The target is a cation transport regulator from Hyphomicrobiales, possibly just one domain of it. The binder, an antibody Fv, sits on a largely helical site that includes a connecting loop.

Target sequence: MPYPSNADLPPAVRHHLPPRAQDLYREAFNDAWASYAGDERREEIAHRTAWAAVKRYFHKGAAGQWEPNVHESNPAPPGGASI

Starting binder: VH: QVQLQQSDAELVKPGASVKISCKASGYTFTDSALHWAKQKPEQGLEWIGYINLKTGKIKYNEKFKGKATLTADKSSSTAYMQLNSLTSEDSAVYFCKRFLGKHWGQGTTLTVSS VL: DIQMTQSPASLSVSVGETVTITCRASENIEDLLAWYQQKQGKSPQLLVYAASYLADGVPSRFSGSGSGTQYSLKINSLQSEDFGSYYCQHFLTLPQTFGGGTRLEIK

Predicted starting complex, target first:
């Protein structure tokens, strides 16, 4: 199901991603969910897409928290599959 | 079965517009998104965009913004793609498809000739 | 845009041979890749999704593999019905770009 707010995101996402990465995850997931409508694998693939979108701009740091990539001077706006 | 039946081939003059239809059957039309692709001989496939039929969300490949317009009529389970300001570069076969659908529409051949 | 570079552009092979077709993505696409087969005069059909999962009804002689930026479609023991064109497509971001295609012909 699409996520209307960051509070609706899965616990793993909410607990491990900073707010900007949660925004990116949510937007990428919701866009992918819309694009993949009608496919029985929709939810699994949309989650894969959302994590892939986060990884383009964030990495998991030494303490397990996610941090922006150093070489990303201006991360793309949240938008998921529409980037 | 799922079927996507496209409209017949079109022969048109440069500068005209055309509207290609894609009629869906065998599933709930509004529970899916329909994607469109262009295939030219020897140039392969290009993704054009999609329309989500539940929410009305539309996304285009930037290359096709202004060229293609995606619409749908829920009452007839039919999606449409209008192509504007046609040139010979628009001559191609156009397909509709569901995301990762096993089968695509049969294709609609567009020939733009002076 | 993520570019998909597919190779070879064409192959002439005989029935019974093993074929490998490759796609290179311009960035990591996290296995979000599909393979399609297009027989002459027909529309494309899905063979593989998410890099390695066979679509329903696809013979086991087809297999997909790869990760990151490098992906392959392998056809073991080629059959006469396998001749045609093959395309990869990523679906990580928009536009969902296709590879340039591989034409598989009878030798």

Binder residues carry H: for the heavy chain or L: for the light chain, and target residues have no prefix. Numbering is sequential along each chain and follows no antibody scheme. The site takes in helical residues from N30 to Y36, the loop from A37 to R41, a helical face from R42 to R56, and the terminal I83. Every structure and every change in binding described here is computed, not measured.

## Design 1

Does H:F99P improve predicted binding over the starting binder?

Result: Yes, it does. In CDR-H3, phenylalanine only grazes S35 and Y36, whereas proline rests against Y36. The binder shifts, gaining hydrogen bonds from H:S32 to the A37 backbone and from L:Q96 to Y36. A compact, rigid residue may let the neighbouring loops settle closer. This becomes the current lead.

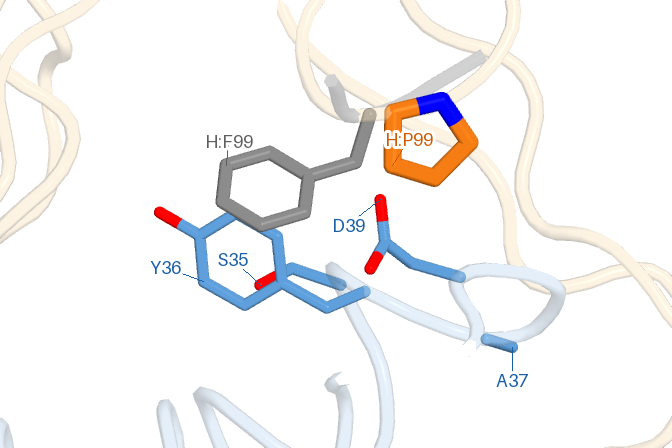
H:F99P near S35, Y36, A37 and D39, with the old side chain gray, the new one orange and target residues blue. In every panel, a dashed line is a polar contact in that particular model; the description keeps to bonds found in a majority of the models.

## Design 2

Would ordering H:Y50L be expected to give a better binder than the current lead?

Result: No, a far worse one. The CDR-H2 tyrosine lies against A34 and S35, while leucine leaves both and merely brushes I83. The broad ring probably covers these small helical residues in a way that a branched side chain cannot.

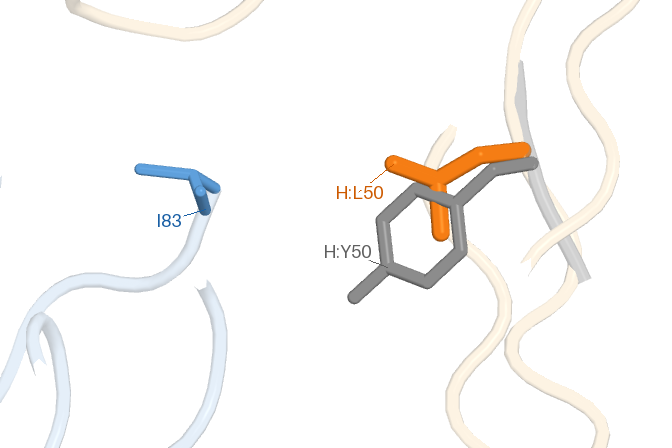
H:Y50L near I83, with the old binder laid onto the new pose.

## Design 3

Suppose L:L92S were present. Would predicted binding be poorer?

Result: Yes, poorer. The CDR-L3 leucine sits against A52, which serine hardly reaches. The binder shifts and finds new contacts, including a salt bridge from H:K57 to target E27, but CDR-H1 loses contacts with S35, A37 and G38. Nonpolar bulk here seems to help position the whole Fv.

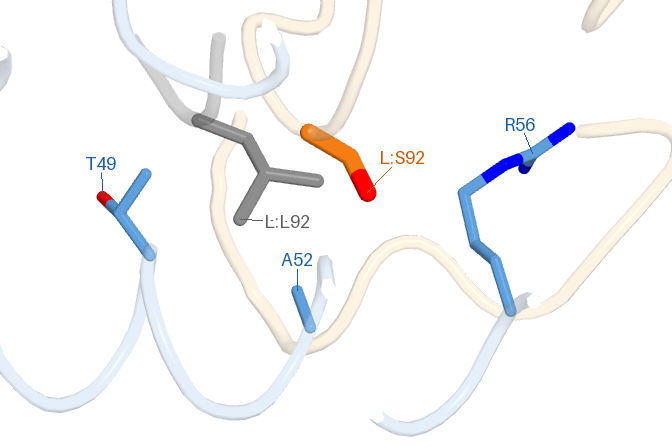
L:L92S beside T49, A52 and R56.

## Design 4

Does H:S32D make the current lead a better binder in the prediction?

Result: No, a much worse one. The CDR-H1 serine hydrogen-bonds to the A37 backbone. The aspartate variant cannot be placed reliably, so its contacts are unknown. One possibility is that negative charge is poorly tolerated beside a loop already carrying D39 and E40.

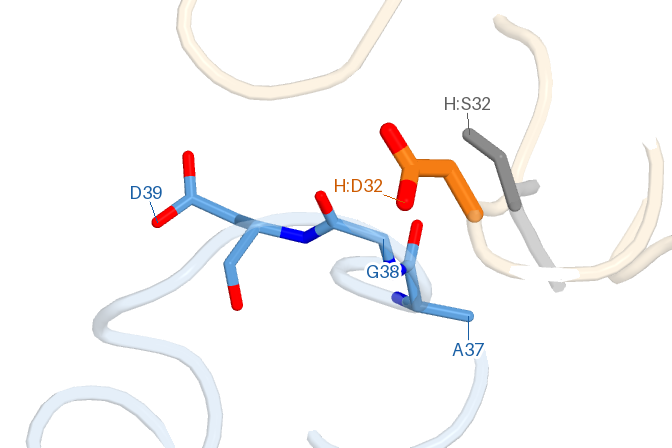
H:S32D laid onto the earlier pose, near A37, G38 and D39.

## Design 5

Would choosing H:D31Y give stronger predicted binding?

Result: No, weaker. Both residues make the same backbone-to-backbone hydrogen bond from CDR-H1 to G38. The larger ring adds no contact, and the contacts do not explain the decline.

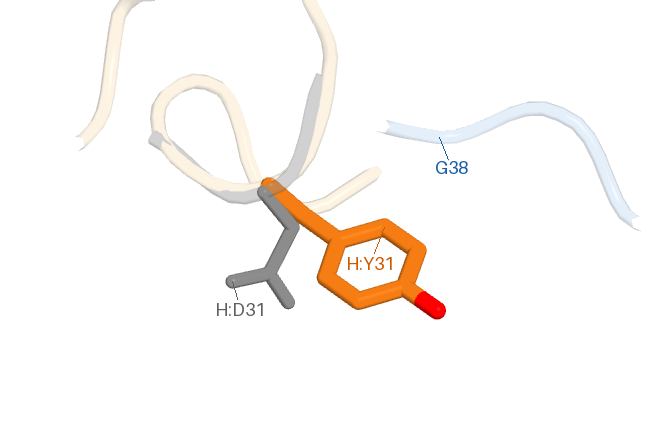
H:D31Y next to G38.

## Design 6

Suppose the current lead carried H:K57N. Would modelled binding suffer?

Result: Yes, greatly. The CDR-H2 lysine forms a salt bridge with target D31, while asparagine makes no lasting contact. Shorter and neutral, it apparently lacks the reach and charge that suit this acidic spot.

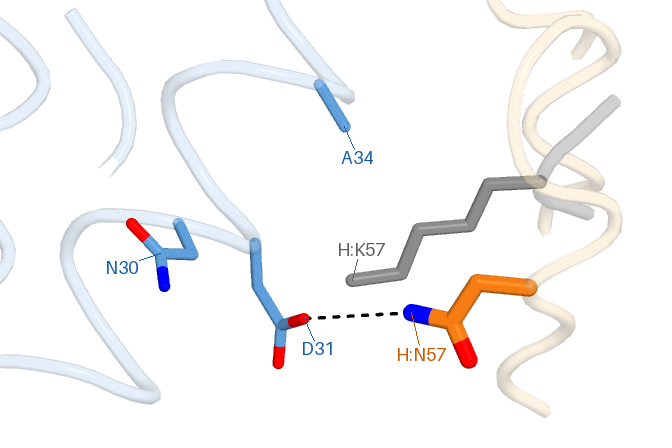
H:K57N with target N30, D31 and A34.

## Design 7

Does H:S32L strengthen computed binding?

Result: No, it weakens it. Leucine has no hydroxyl, and the hydrogen bond to the A37 backbone gives way to glancing contact with A37 and G38. The bond from the L:F91 backbone to Y36 also disappears. Together with the aspartate result, this suggests a preference for a small, neutral, polar side chain.

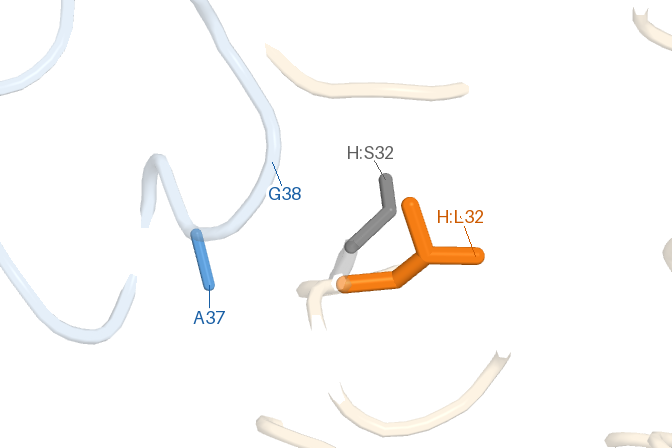
H:S32L beside A37 and G38.

## Design 8

Would ordering H:R98N + L:D31T + L:Y49K give a better predicted binder?

Result: No, a far worse one. In the current lead, H:R98 in CDR-H3 hydrogen-bonds to the G38 backbone, L:D31 in CDR-L1 skims R48, and the framework residue L:Y49 leans on R41. The variant has no dependable pose. Shortening the arginine or bringing lysine near the positive R41 could each hurt, but their effects cannot be separated.

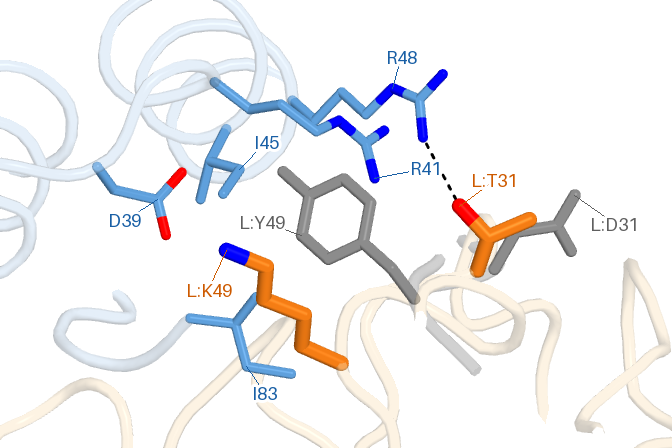
L:Y49K and L:D31T with D39, R41, I45 and R48.

## Design 9

Suppose H:D31N + H:Y50H + H:K57R were present. Would the binder be expected to do worse?

Result: Yes, far worse. It adopts a different pose. H:N31 loses the G38 bond and just reaches A34, H:H50 leaves A34 and S35 for S82, and H:R57 bonds to the G79 backbone instead of pairing with target D31. Keeping a positive charge does not preserve that salt bridge in this combination, though no single substitution can be blamed.

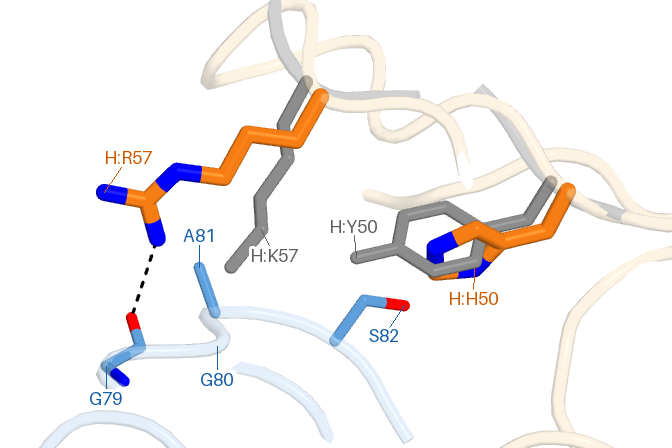
H:K57R and H:Y50H near G79 to S82, with the old binder laid onto the new pose.

## Design 10

Does L:L94K make for a better predicted binder?

Result: Yes, it does. The CDR-L3 leucine has no consistent partner in the current lead. Lysine lies along target D31, forms a salt bridge with it and hydrogen-bonds to S35. H:Y50 also gains a hydrogen bond to target D31, and H:N52 settles against A34. A long, positive side chain appears well matched to this polar, acidic patch. This becomes the current lead, retaining H:F99P.

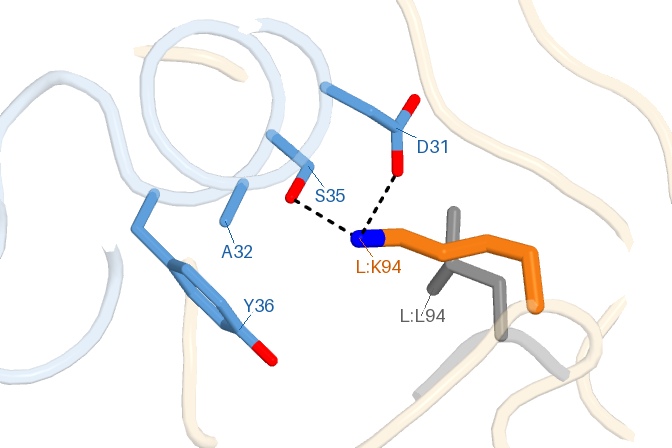
L:L94K with target D31, A32, S35 and Y36.

## Design 11

Would choosing H:D31G + H:S32G + L:K94F improve modelled binding?

Result: No, it would be much worse. H:G31 keeps the backbone bond to G38, but H:G32 loses the bond to A37. L:F94 still touches target D31 and S35, without the salt bridge or hydrogen bond, and H:Y50 loses its bond to target D31. Lost polar contacts and a more flexible CDR-H1 may both contribute.

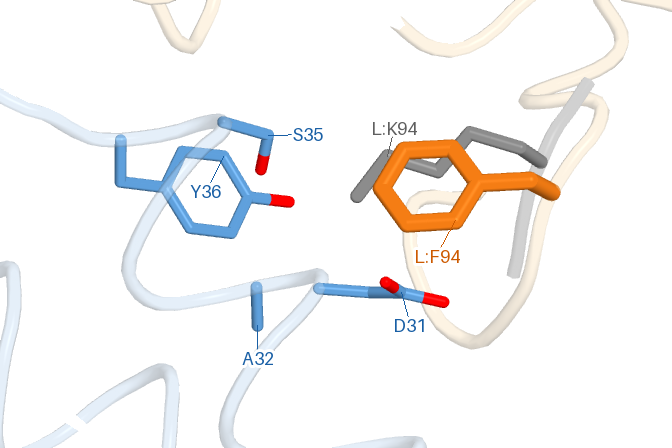
L:K94F with target D31, A32, S35 and Y36.

## Design 12

Suppose L:E30H were present. Would predicted binding fall?

Result: No, it stays about the same. The CDR-L1 glutamate rests on A52 and forms a salt bridge with K55, while histidine rests on both. The added packing may offset the lost charge pair, or that pair may contribute little. The current lead is unchanged.

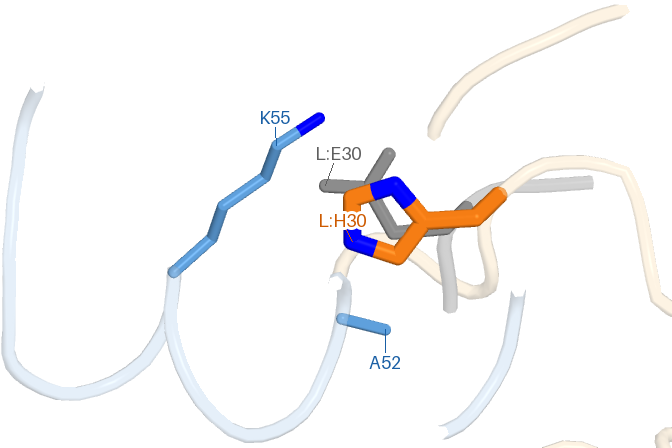
L:E30H beside A52 and K55.

## Design 13

Does L:Q96W improve computed binding?

Result: No, it worsens it. The CDR-L3 glutamine hydrogen-bonds to Y36, whereas tryptophan presses against S35 and Y36. Also lost are the L:F91 backbone bond to Y36, the H:K59 salt bridge with target D31 and the packing of H:N52 against A34. L:D56 ends up near the similarly charged E40. The bulky ring probably disturbs the surrounding fit.

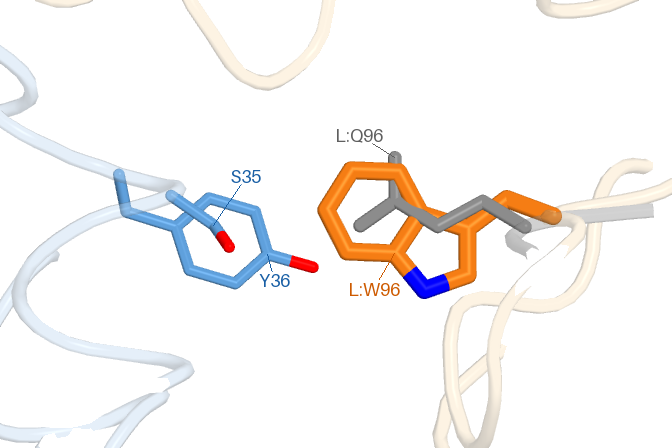
L:Q96W beside S35 and Y36.

## Design 14

Would ordering H:K57G + H:L100F + L:D31N be expected to give a better binder?

Result: No, a far worse one. Glycine removes a salt bridge to target D31. In CDR-H3, H:L100 contacts Y36 and I45, but phenylalanine keeps only Y36. L:N31 grazes R48 as the aspartate does. H:R98 also loses its G38 bond, and L:F91 its contact with I45. Design 6 makes the missing lysine a likely contributor, although it is not isolated here.

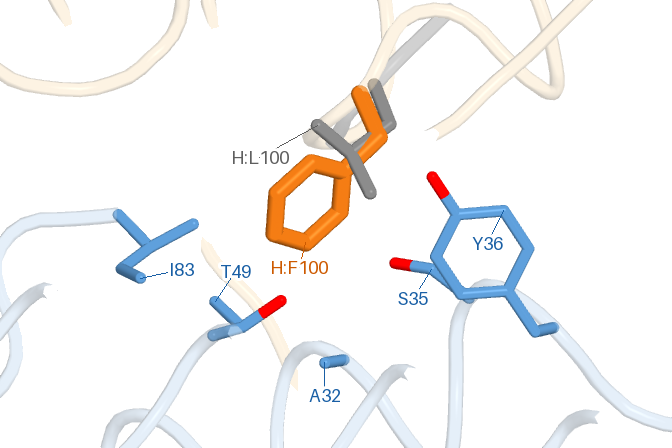
H:L100F near A32, S35, Y36 and T49, with the old binder laid onto the new pose.

## Design 15

Suppose H:D31N + L:Y49R + L:F91W were introduced. Would predicted binding be poorer?

Result: Yes, much poorer. In the current lead, H:D31 bonds to G38, L:Y49 both packs against and hydrogen-bonds to R41, and L:F91 in CDR-L3 nestles against Y36 and I45 while its backbone bonds to Y36. No trustworthy pose emerges for the variant. Repulsion from R41 and crowding around Y36 are plausible but unconfirmed causes.

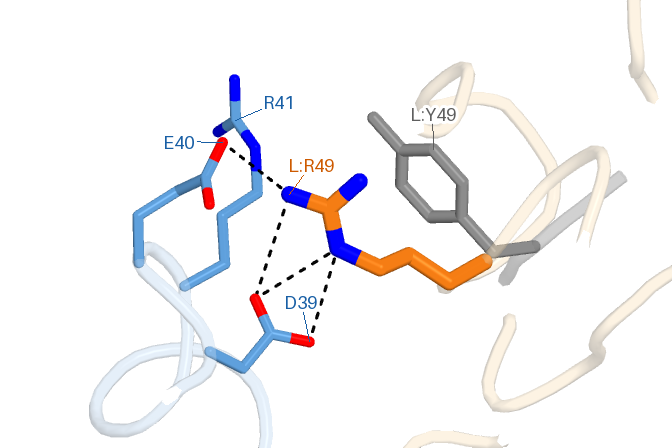
L:Y49R near D39, E40 and R41.

## Design 16

Does H:L53I + L:E30H + L:T93F make a better binder in the prediction?

Result: Yes, it does. In CDR-L3, threonine scarcely meets R56, while phenylalanine spreads across T49, A52, A53, R56 and I83. L:H30 stays on A52 and trades the K55 salt bridge for a backbone hydrogen bond to R48. Neither residue at H:53 in CDR-H2 holds a steady contact. H:K59 gains a bond to the I83 backbone, while H:N52 loses its packing against A34.

The aromatic ring seems the likeliest source of the gain, since L:E30H alone makes little difference, but L:T93F is not tested separately. All three substitutions enter the current lead.

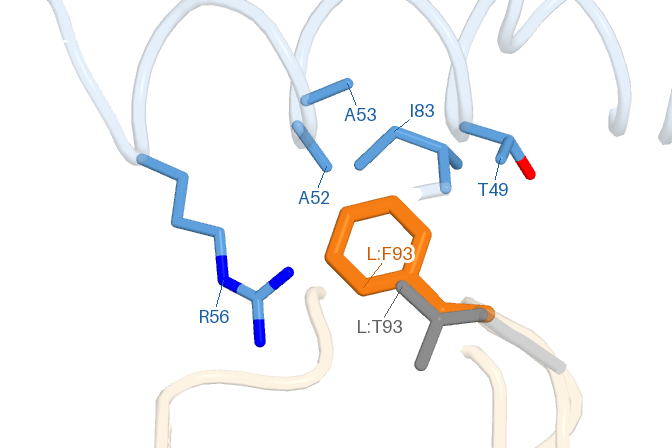
L:T93F with T49, A52, A53, R56 and I83.

## Design 17

Would choosing H:P99V + L:D31G + L:L92V give stronger modelled binding?

Result: No, weaker. H:V99 touches S35 as well as Y36, and L:G31 still skims R48, but the shorter L:V92 largely withdraws from T49 and A52. The binder shifts, adding light-chain contacts with R41, T49 and K55 while CDR-H1 loses contacts with S35, A37 and G38. The resemblance to design 3 suggests that shortening L:L92 contributes, though losing the proline may matter too.

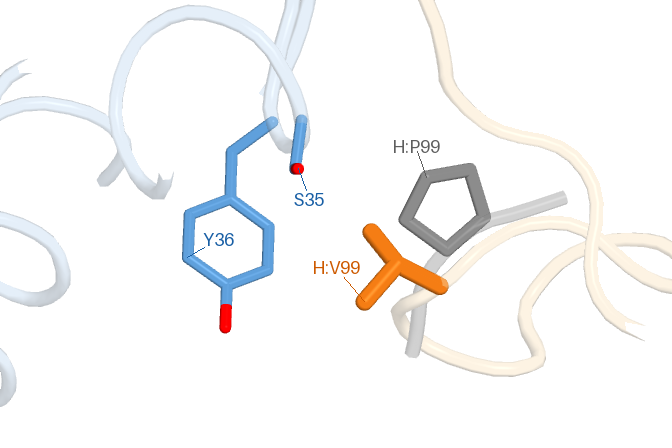
H:P99V near S35 and Y36, with the old binder laid onto the new pose.

## What the target wants

Design 16 is the best overall and is predicted to bind far better than the starting Fv, with a confidently modelled interface. It carries H:L53I + H:F99P + L:E30H + L:T93F + L:L94K.

Final binder: VH: QVQLQQSDAELVKPGASVKISCKASGYTFTDSALHWAKQKPEQGLEWIGYINIKTGKIKYNEKFKGKATLTADKSSSTAYMQLNSLTSEDSAVYFCKRPLGKHWGQGTTLTVSS VL: DIQMTQSPASLSVSVGETVTITCRASENIHDLLAWYQQKQGKSPQLLVYAASYLADGVPSRFSGSGSGTQYSLKINSLQSEDFGSYYCQHFLFKPQTFGGGTRLEIK

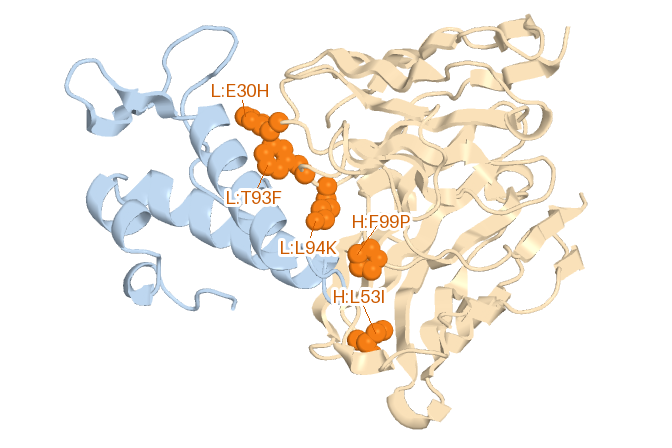
The whole final complex, with the target pale blue, the binder pale orange and side chains that differ from the start as orange spheres.

Around target D31, the predictions favor long, positive side chains: H:K57, H:K59 and L:K94 all form salt bridges there. Beside them, the aromatic H:Y50 covers A34 and S35 and adds a hydrogen bond.

From Y36 to G38, they favor a close fit and hydrogen bonds, many involving backbone atoms. The compact H:P99 and polar L:Q96 meet Y36 alongside H:L100 and L:F91, while the small H:S32, the H:D31 backbone and H:R98 hold the loop.

On the helical face around T49 and A52, they favor substantial nonpolar side chains, namely L:L92 and, on less direct evidence, L:F93. Nearby, L:30 accepts either glutamate or histidine.

The predictions disfavor removing the H:K57 charge, replacing the H:Y50 ring with leucine, shrinking L:L92, putting acid or bulk at H:32, and adding large rings at H:31 or L:96. Positive residues at L:49, facing R41, also look risky, although they appear only in combinations. Overall, extra bulk seems to pay only where it reaches uncovered surface and preserves the polar contacts from target D31 to G38.